# Antibody substitutions against a Lachnospiraceae HEAT repeat

Target, a HEAT repeat from Lachnospiraceae (residues unprefixed): MFGSKEASEDKLKKMVEKGKWDKLRKQYLDSDKTTQVALAKACAASRNDGSVNILTSLLEVDDVDVKIAAVTSLGEVGDDHVTALIRQLSVKTPADQTELKAAITKALEKIVERA

Starting Fv (heavy chain H:, light chain L:, each numbered sequentially): VH: EVQLVESGGGLVQPGGSLRLSCAASGFTFSKYYMNWVRQAPGKGLEWVGEIKSKAAGYTTHYAESVKGRFTISRDDSKNSLYLQMNSLKTEDTAVYYCARGGFSLLGLELPLWGFDPWGQGTTVTVSS VL: DIVMTQTPLSLSVTPGQPASISCKSSQSLLWRDGILPLNWVLQKPGQSPQRLIYEASVRASGVPDRFSGSGSGTDFTLKISRVEAEDVGVYYCMQSYDGVTFGQGTKLEIK

Predicted structure:
């Protein structure tokens, strides 16, 4: 309903750094694809559960570019608890979405390096 | 940059022994499974064996052609992988590569994504 | 041991033309959860092997999109849509389902 606002990655990053989780979800989570990608990228600025929760919600969006951005940021900020979700994404990813599969591999590698 | 460098190759007589080393850099070595692969002159690639990560208990697996003669070990504090080769035969003559394999995370075995990177190789010649 | 059989064992291709390499396994490589631990490795002349394709179809970082992998079960294919001079070398398929075994290799040359 109110998730159709547009915003730049820089604006969204500042909101992430300030912990504006409810506003981020209400205004931008259901926005257009370009803004959802920017939101996914901005969420890499915080390891807070609010960031991780937005990123895992963005994995459900039926758009490959949104999924790539979200899983990439989960690689940067996620911990061991998101591993099962990322693996499930890999299993559900069609074989021809090779860019997304590669992003998933890279995200899991980043998480294992931090574990 | 992720890098693997093998060393320790040389000329050895049949029945002899040789120890190869592989120095790793640019990644958290202890998290990854490591492999040895060899290539005889003019031939294809042949897997020698693996050693798993600390999280997976350092278990090892070997190709049948080397089982009982070769031992893979690692020293995570030195970022180093080793291959001890005993009872060498002329058919063990090859270039030996180390290669980084996969990993496990929270007890989940993740898909094997092939070997990346590979080292430059070190040459072992077993000859009278 | 799982036997990996490549055909052809050599290819001579005019630059700009497509190439296709077949790899067949002696048993299904379908892992649980639908994962296919089938990989393609390229060894250029005088160089170490390098990862080209993993999970049957996923290009490694830096691999051009003219390379594609496909297949399921026991039958796998590597395709090069337009062969270039830099593509010369030996291509191996590699299974990591149970231990590791390689195909015999396919030598690609430019004619």
């Amino acid at each position: 309903m109110f998730g159709s606002k547009e915003a730049s990655e820089d604006k969204l990053k500042k909101m992430v750094e300030k912990g504006k989780w409810d506003k981020l979800r209400k205004q931008y989570l259901d926005s257009d694809k370009t803004t959802q990608v920017a939101l996914a990228k901005a969420c890499a600025a915080s390891r807070n559960d609010g960031s991780v929760n937005i990123l895992t919600s963005l994995l459900e969006v039926d758009d490959v570019d949104v999924k790539i951005a979200a899983v990439t940021s989960l690689g940067e900020v996620g911990d061991d608890h998101v591993t099962a979700l990322i693996r499930q994404l890999s299993v559900k990813t069609p074989a021809d979405q090779t860019e997304l599969k590669a992003a998933i591999t890279k995200a899991l590698e980043k998480i294992v390096e931090r574990a | 940059e992720v890098q693997l460098v093998e060393s320790g190759g040389g000329l050895v007589q049949p029945g002899g022994s040789l120890r190869l080393s592989c120095a790793a850099s640019g990644f958290t070595f202890s998290k990854y499974y490591m492999n040895w692969v060899r290539q005889a002159p003019g031939k294809g690639l042949e897997w020698v064996g693996e050693i798993k990560s600390k999280a997976a208990g350092y278990t090892t697996h070997y190709a049948e052609s080397v089982k009982g003669r070769f031992t893979i070990s690692r020293d995570d504090s030195k970022n180093s992988l080793y291959l001890q080769m005993n009872s060498l035969k002329t058919e063990d003559t090859a270039v030996y590569y180390c290669a980084r394999g996969g990993f496990s995370l929270l007890g989940l075995e993740l898909p094997l994504w092939g070997f990346d990177p590979w080292g430059q190789g070190t040459t072992v010649t077993v000859s009278s | 041991d799982i036997v990996m059989t490549q055909t052809p064992l050599s290819l001579s291709v005019t630059p700009g033309q497509p190439a296709s390499i077949s790899c067949k396994s002696s048993q299904s490589l379908l892992w649980r959860d639908g994962i296919l631990p089938l990989n393609w490795v390229l060894q250029k002349p005088g160089q170490s092997p390098q990862r080209l394709i993993y999970e049957a179809s996923v290009r490694a970082s830096g691999v051009p999109d003219r390379f594609s992998g496909s297949g399921s079960g026991t039958d796998f294919t590597l395709k090069i849509s337009r062969v270039e001079a830099e593509d010369v070398g030996v291509y191996y398929c590699m299974q990591s389902y149970d231990g590791v075994t390689f195909g015999q290799g396919t030598k690609l040359e430019i004619k």

All structures and binding outcomes here are computed, and none has been checked by experiment.

## L:Val58→Thr

Would ordering this mutant give me a better predicted binder?

Prediction: No, a far worse one. In CDR-L2, L:Val58 rests against Lys101 and Ala102. Threonine is similar in size, so its hydroxyl may be unwelcome at a nonpolar contact, but the mutant cannot be placed reliably on the target.

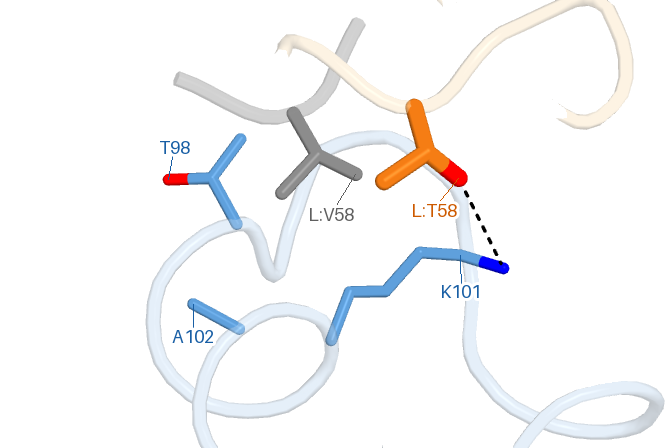
L:Val58→Thr, with the old side chain gray, the new one orange, and target residues Thr98, Lys101 and Ala102 blue. Only one of the repeated predictions is pictured each time, with dashes for its possible hydrogen bonds; the discussion ignores those that don't recur across predictions.

## H:Lys31→Tyr

Is this a gain, a loss or neutral for modelled binding?

Prediction: A large loss. H:Lys31, in CDR-H1, lies against Val112 and hydrogen-bonds to the Ala115 backbone. Tyrosine yields no dependable complex, perhaps because a rigid ring cannot follow lysine's path.

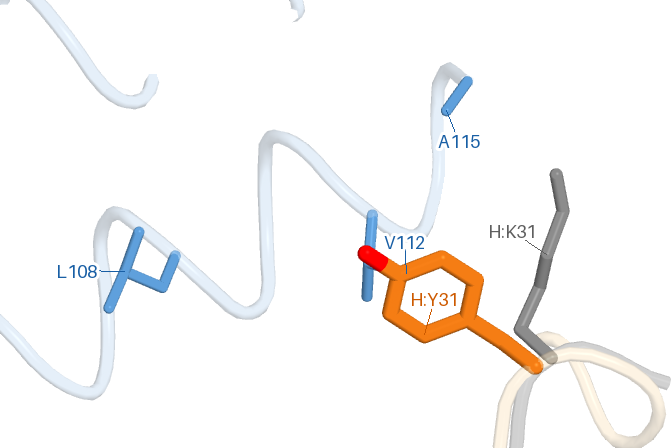
H:Lys31→Tyr, laid onto the earlier design's pose, near Leu108, Val112 and Ala115.

## H:Thr28→Asn and H:Ser104→Thr

Before I order this pair, does it hurt predicted binding?

Prediction: No, it helps, and both substitutions carry forward. In CDR-H1, H:Asn28 keeps threonine's main-chain hydrogen bond to Glu113, while its side chain now bonds to that residue's backbone. In CDR-H3, H:Thr104 only grazes Val112, as serine did. L:Tyr54 loses its hydrogen bond to Thr105. Neither substitution can be credited alone.

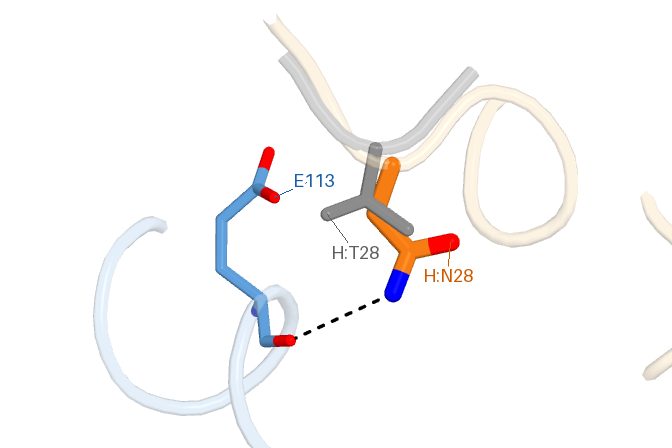
H:Thr28→Asn beside Glu113.

## H:Phe103→Tyr and L:Ile35→Ser

If I drop this pair, do I miss a better predicted binder?

Prediction: No, binding declines sharply, and the modelled placement is uncertain. H:Phe103 in CDR-H3 sits against Leu108, Glu109 and Val112, while L:Ile35 in CDR-L1 brushes Arg87 and Ser90. Burying tyrosine's hydroxyl could be costly, though the two effects cannot be separated.

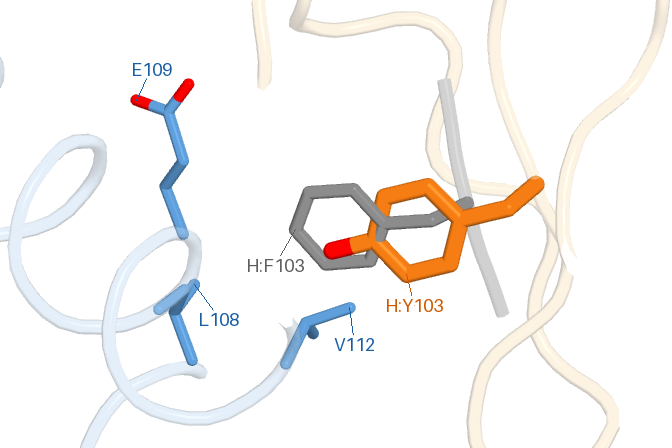
H:Phe103→Tyr with Leu108, Glu109 and Val112.

## H:Lys31→His

Would this mutant be expected to beat the best design so far?

Prediction: No, it binds far worse. Histidine gives no trustworthy structure. Shorter than lysine and usually uncharged, it may be unable to cover Val112 while reaching the Ala115 backbone.

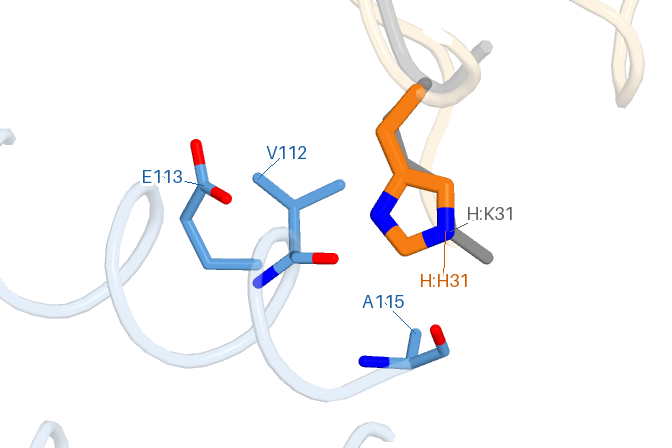
H:Lys31→His near Val112, Glu113 and Ala115.

## H:Tyr32→Ser

Gain, loss or neutral for predicted binding?

Prediction: A large loss. H:Tyr32 in CDR-H1 both leans on Glu113 and hydrogen-bonds to it. Serine retains a hydroxyl but probably lacks the reach for either role; its own contacts are unresolved.

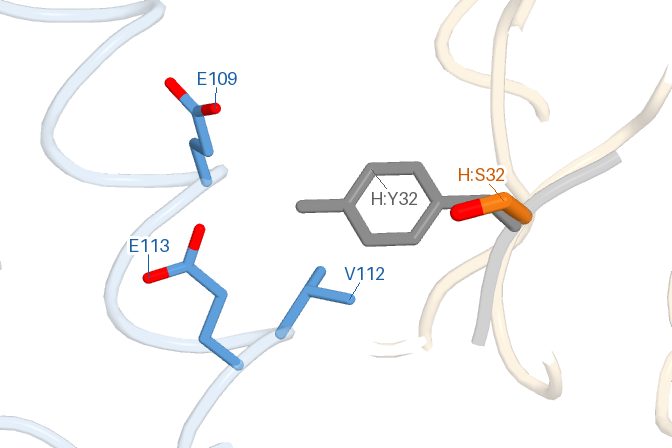
H:Tyr32→Ser near Glu109, Val112 and Glu113.

## H:Leu105→Asn

Does this substitution hurt modelled binding?

Prediction: Yes, badly. H:Leu105 in CDR-H3 nestles among Asp80, Thr83, Ile111 and Val112. Asparagine gives no convincing fit, plausibly because its amide would shed water to enter a largely nonpolar patch.

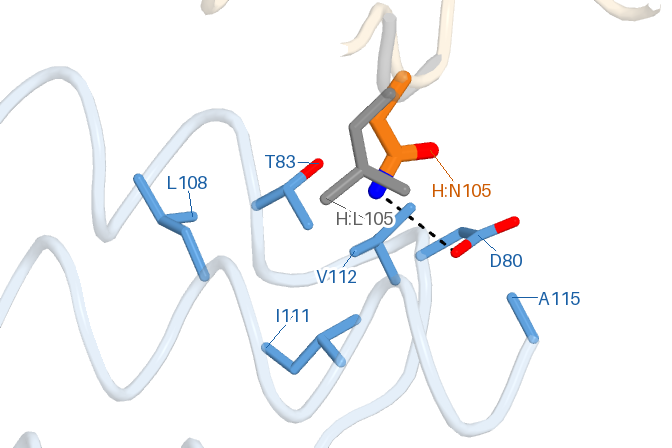
H:Leu105→Asn among Asp80, Thr83, Ile111 and Val112.

## H:Leu106→Asn

Would skipping this mutant mean missing a better predicted binder?

Prediction: Yes, it binds better and becomes the best design so far. H:Leu106 in CDR-H3 simply rests on Asp80. Asparagine preserves that contact and adds a hydrogen bond to the Asp80 backbone, which likely explains why an amide suits this spot.

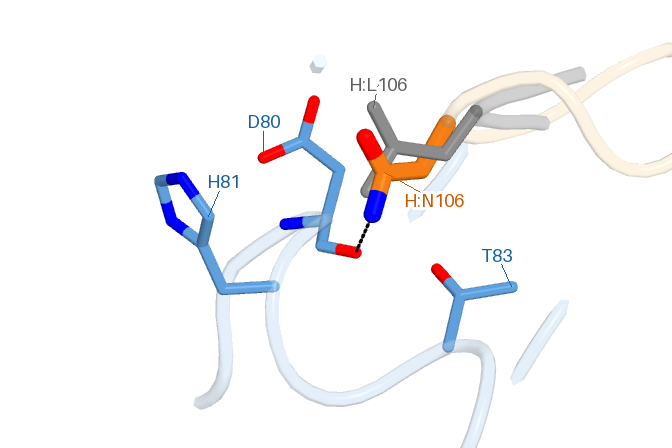
H:Leu106→Asn beside Asp80, His81 and Thr83.

## L:Asp33→His

Would ordering this mutant improve predicted binding?

Prediction: No, it is a worse binder. L:Asp33 in CDR-L1 forms a salt bridge with Arg87 and touches Val91. Histidine keeps only the Val91 contact, suggesting that the negative charge matters.

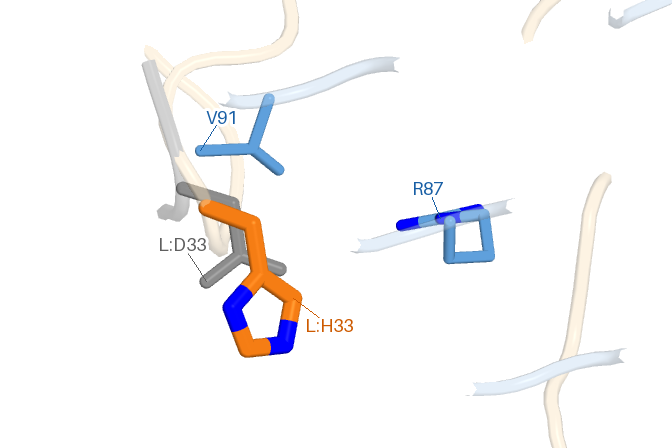
L:Asp33→His with Arg87 and Val91.

## H:Tyr32→Asn and L:Ile35→Leu

Is this pair a computed gain, a loss or neutral?

Prediction: A large loss, with no reliable bound arrangement. The tyrosine that holds Glu113 is gone, whereas L:Ile35 only skims Arg87, Ser90 and Val91. The H:Tyr32→Ser result makes the missing ring a likely cause, but leucine may contribute.

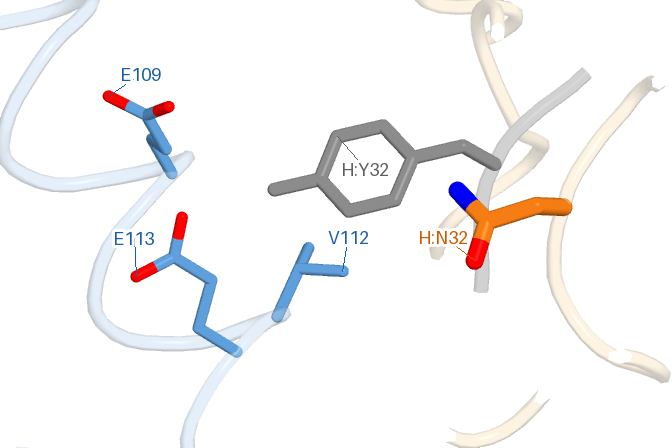
H:Tyr32→Asn near Glu109, Val112 and Glu113.

## H:Lys31→Leu

Before this goes on the order sheet, is it expected to hurt binding?

Prediction: Yes, severely, and the mutant's position on the target is unclear. Leucine could in principle cover Val112, but its side chain cannot hydrogen-bond to Ala115. Together with tyrosine and histidine, it suggests a need for lysine's long, flexible chain and charged tip.

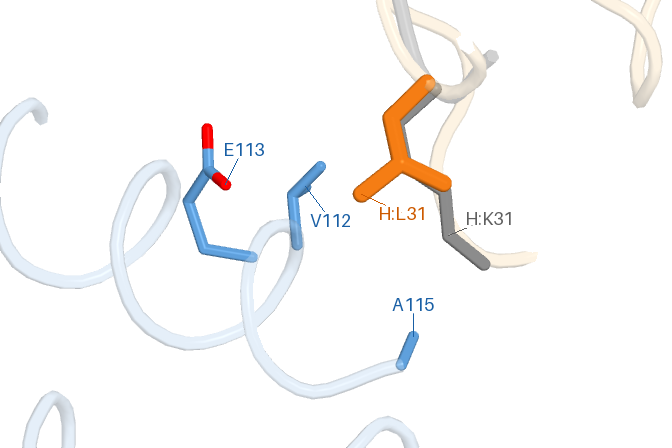
H:Lys31→Leu near Val112, Glu113 and Ala115.

## H:Trp113→His and L:Tyr54→Gln

If I leave this pair out, do I miss a better predicted binder?

Prediction: No, binding falls steeply. H:Trp113 in CDR-H3 spans Thr105 and Leu108, but histidine reaches only Thr105. Framework residue L:Tyr54 also presses on Thr105, which glutamine scarcely meets. Shrinking both aromatics probably leaves this helix poorly covered, though their shares are unknown.

Elsewhere, H:Asn106 loses its hydrogen bond to Asp80, L:Glu55 trades its Lys101 salt bridge for a hydrogen bond to Thr105, and L:Arg32 approaches the like-charged Arg87. H:Leu105 gains contact with Leu108.

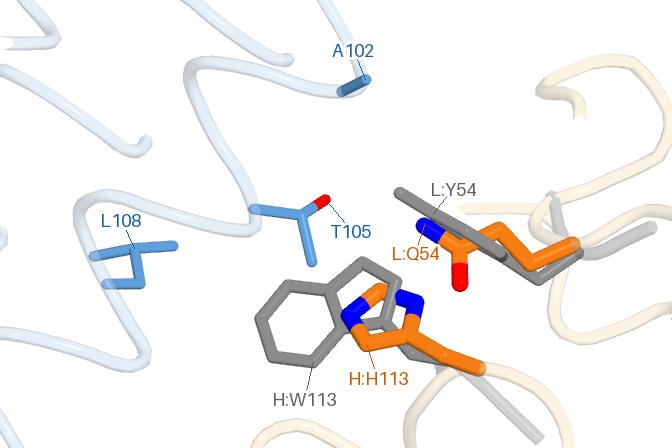
H:Trp113→His and L:Tyr54→Gln with Ala102, Thr105 and Leu108.

## H:Thr104→Asp and L:Val58→Asn

Would this pair give me a better modelled binder?

Prediction: No, a far worse one, whose contacts cannot be assigned. H:Thr104 has only a glancing contact with Val112, while L:Val58 sits against Lys101 and Ala102. As with L:Val58→Thr, polarity may spoil that packing, but the new aspartate could also be responsible.

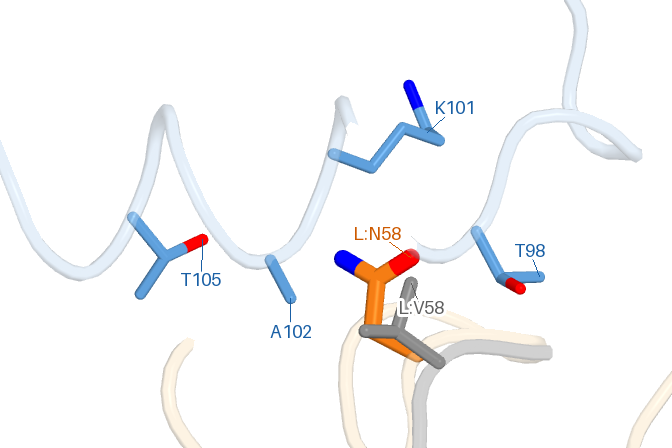
L:Val58→Asn near Thr98, Lys101, Ala102 and Thr105.

## L:Ile35→Gly

Should predicted binding be labelled gain, loss or neutral?

Prediction: A large gain, making this the best design so far. Isoleucine lightly brushes Arg87, Ser90 and Val91; glycine brushes just Arg87 and Val91. H:Leu108 shifts from Arg87 to Ala84, L:Asp33 leaves Val91, and L:Glu55 loses its Lys101 salt bridge. These contacts do not readily explain the gain. Removing the side chain may let the loops settle around Arg87.

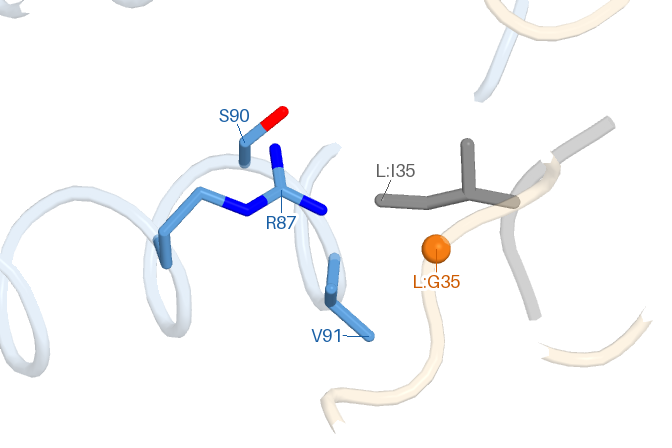
L:Ile35→Gly beside Arg87, Ser90 and Val91.

## L:Gly35→Lys

Is this substitution expected to harm binding?

Prediction: Yes, greatly. Glycine hardly touches Arg87 and Val91, and with lysine no credible complex emerges. Added bulk and a positive charge near Arg87 are both plausible reasons.

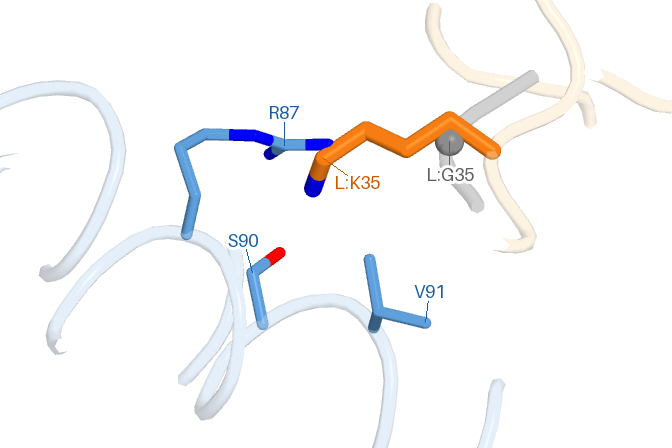
L:Gly35→Lys, laid onto the earlier design's pose, near Arg87, Ser90 and Val91.

## L:Asp33→Pro

Would dropping this mutant cost me a better predicted binder?

Prediction: No, binding declines. The backbones of L:Pro33 and L:Gly34 now hydrogen-bond to Arg87, but that arginine loses its salt bridges with L:Asp33 and L:Glu55, and H:Leu108 leaves Ala84. As with histidine, charge pairing seems hard to replace.

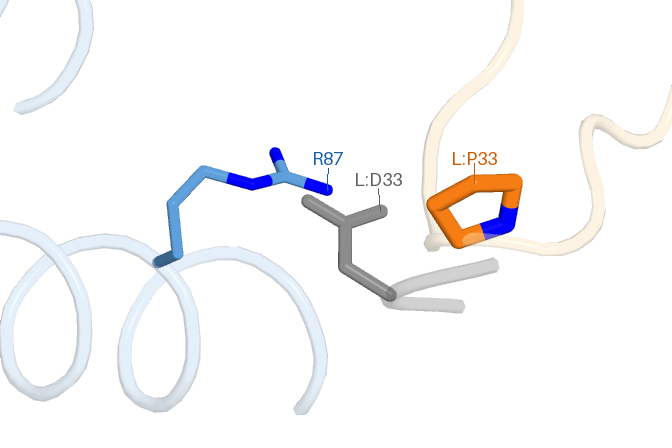
L:Asp33→Pro beside Arg87.

## H:Leu105→Ile

Would ordering this mutant give me stronger predicted binding?

Prediction: No, weaker. Isoleucine keeps leucine's contacts with Thr83, Ile111 and Val112 but misses Asp80. H:Leu108 also parts from Ala84, and H:Leu110 from Arg87. The loss is milder than with asparagine, suggesting that both nonpolar character and branching matter.

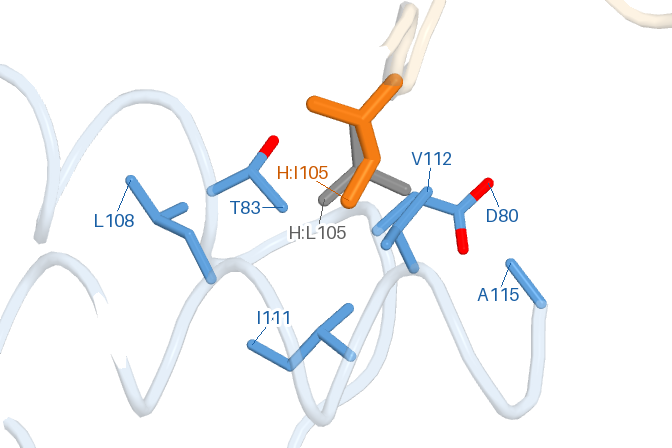
H:Leu105→Ile among Asp80, Thr83, Ile111 and Val112.

## H:Thr28→Asn, H:Ser104→Thr, H:Leu106→Asn and L:Ile35→Gly together

The best design overall carries these substitutions. It is predicted to bind far better than the start, with a confidently modelled interface.

Final sequence: VH: EVQLVESGGGLVQPGGSLRLSCAASGFNFSKYYMNWVRQAPGKGLEWVGEIKSKAAGYTTHYAESVKGRFTISRDDSKNSLYLQMNSLKTEDTAVYYCARGGFTLNGLELPLWGFDPWGQGTTVTVSS VL: DIVMTQTPLSLSVTPGQPASISCKSSQSLLWRDGGLPLNWVLQKPGQSPQRLIYEASVRASGVPDRFSGSGSGTDFTLKISRVEAEDVGVYYCMQSYDGVTFGQGTKLEIK

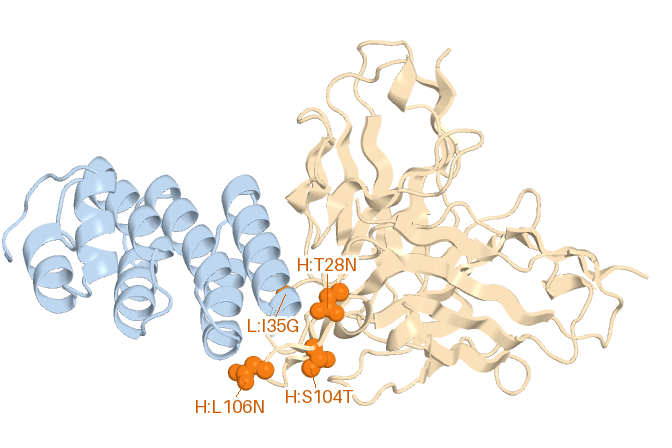
The whole final complex, with the target pale blue, the binder pale orange, and side chains that differ from the start as orange spheres.

## What this target wants from a binder

The predictions favor nonpolar and aromatic cover for the target's helices: H:Phe103 and H:Leu105 around Val112, H:Trp113 and L:Tyr54 over Thr105, and L:Val58 against Lys101 and Ala102. The evidence for those aromatics comes only from paired substitutions.

Around this core, they favor specific polar partners. H:Lys31 reaches the Ala115 backbone, H:Tyr32 and H:Asn28 hold Glu113, and H:Asn106 bonds to the Asp80 backbone. Arg87 pairs with the acidic L:Asp33 and L:Glu55 and lies against H:Leu110 and H:Leu112, with the tiny L:Gly35 preferred nearby.

The predictions argue against polar replacements for H:Leu105 or L:Val58, altered branching at H:Leu105, shortening H:Tyr32, exchanging H:Lys31 for a ring or leucine, removing the charge of L:Asp33, and putting a bulky or positive side chain in place of L:Gly35.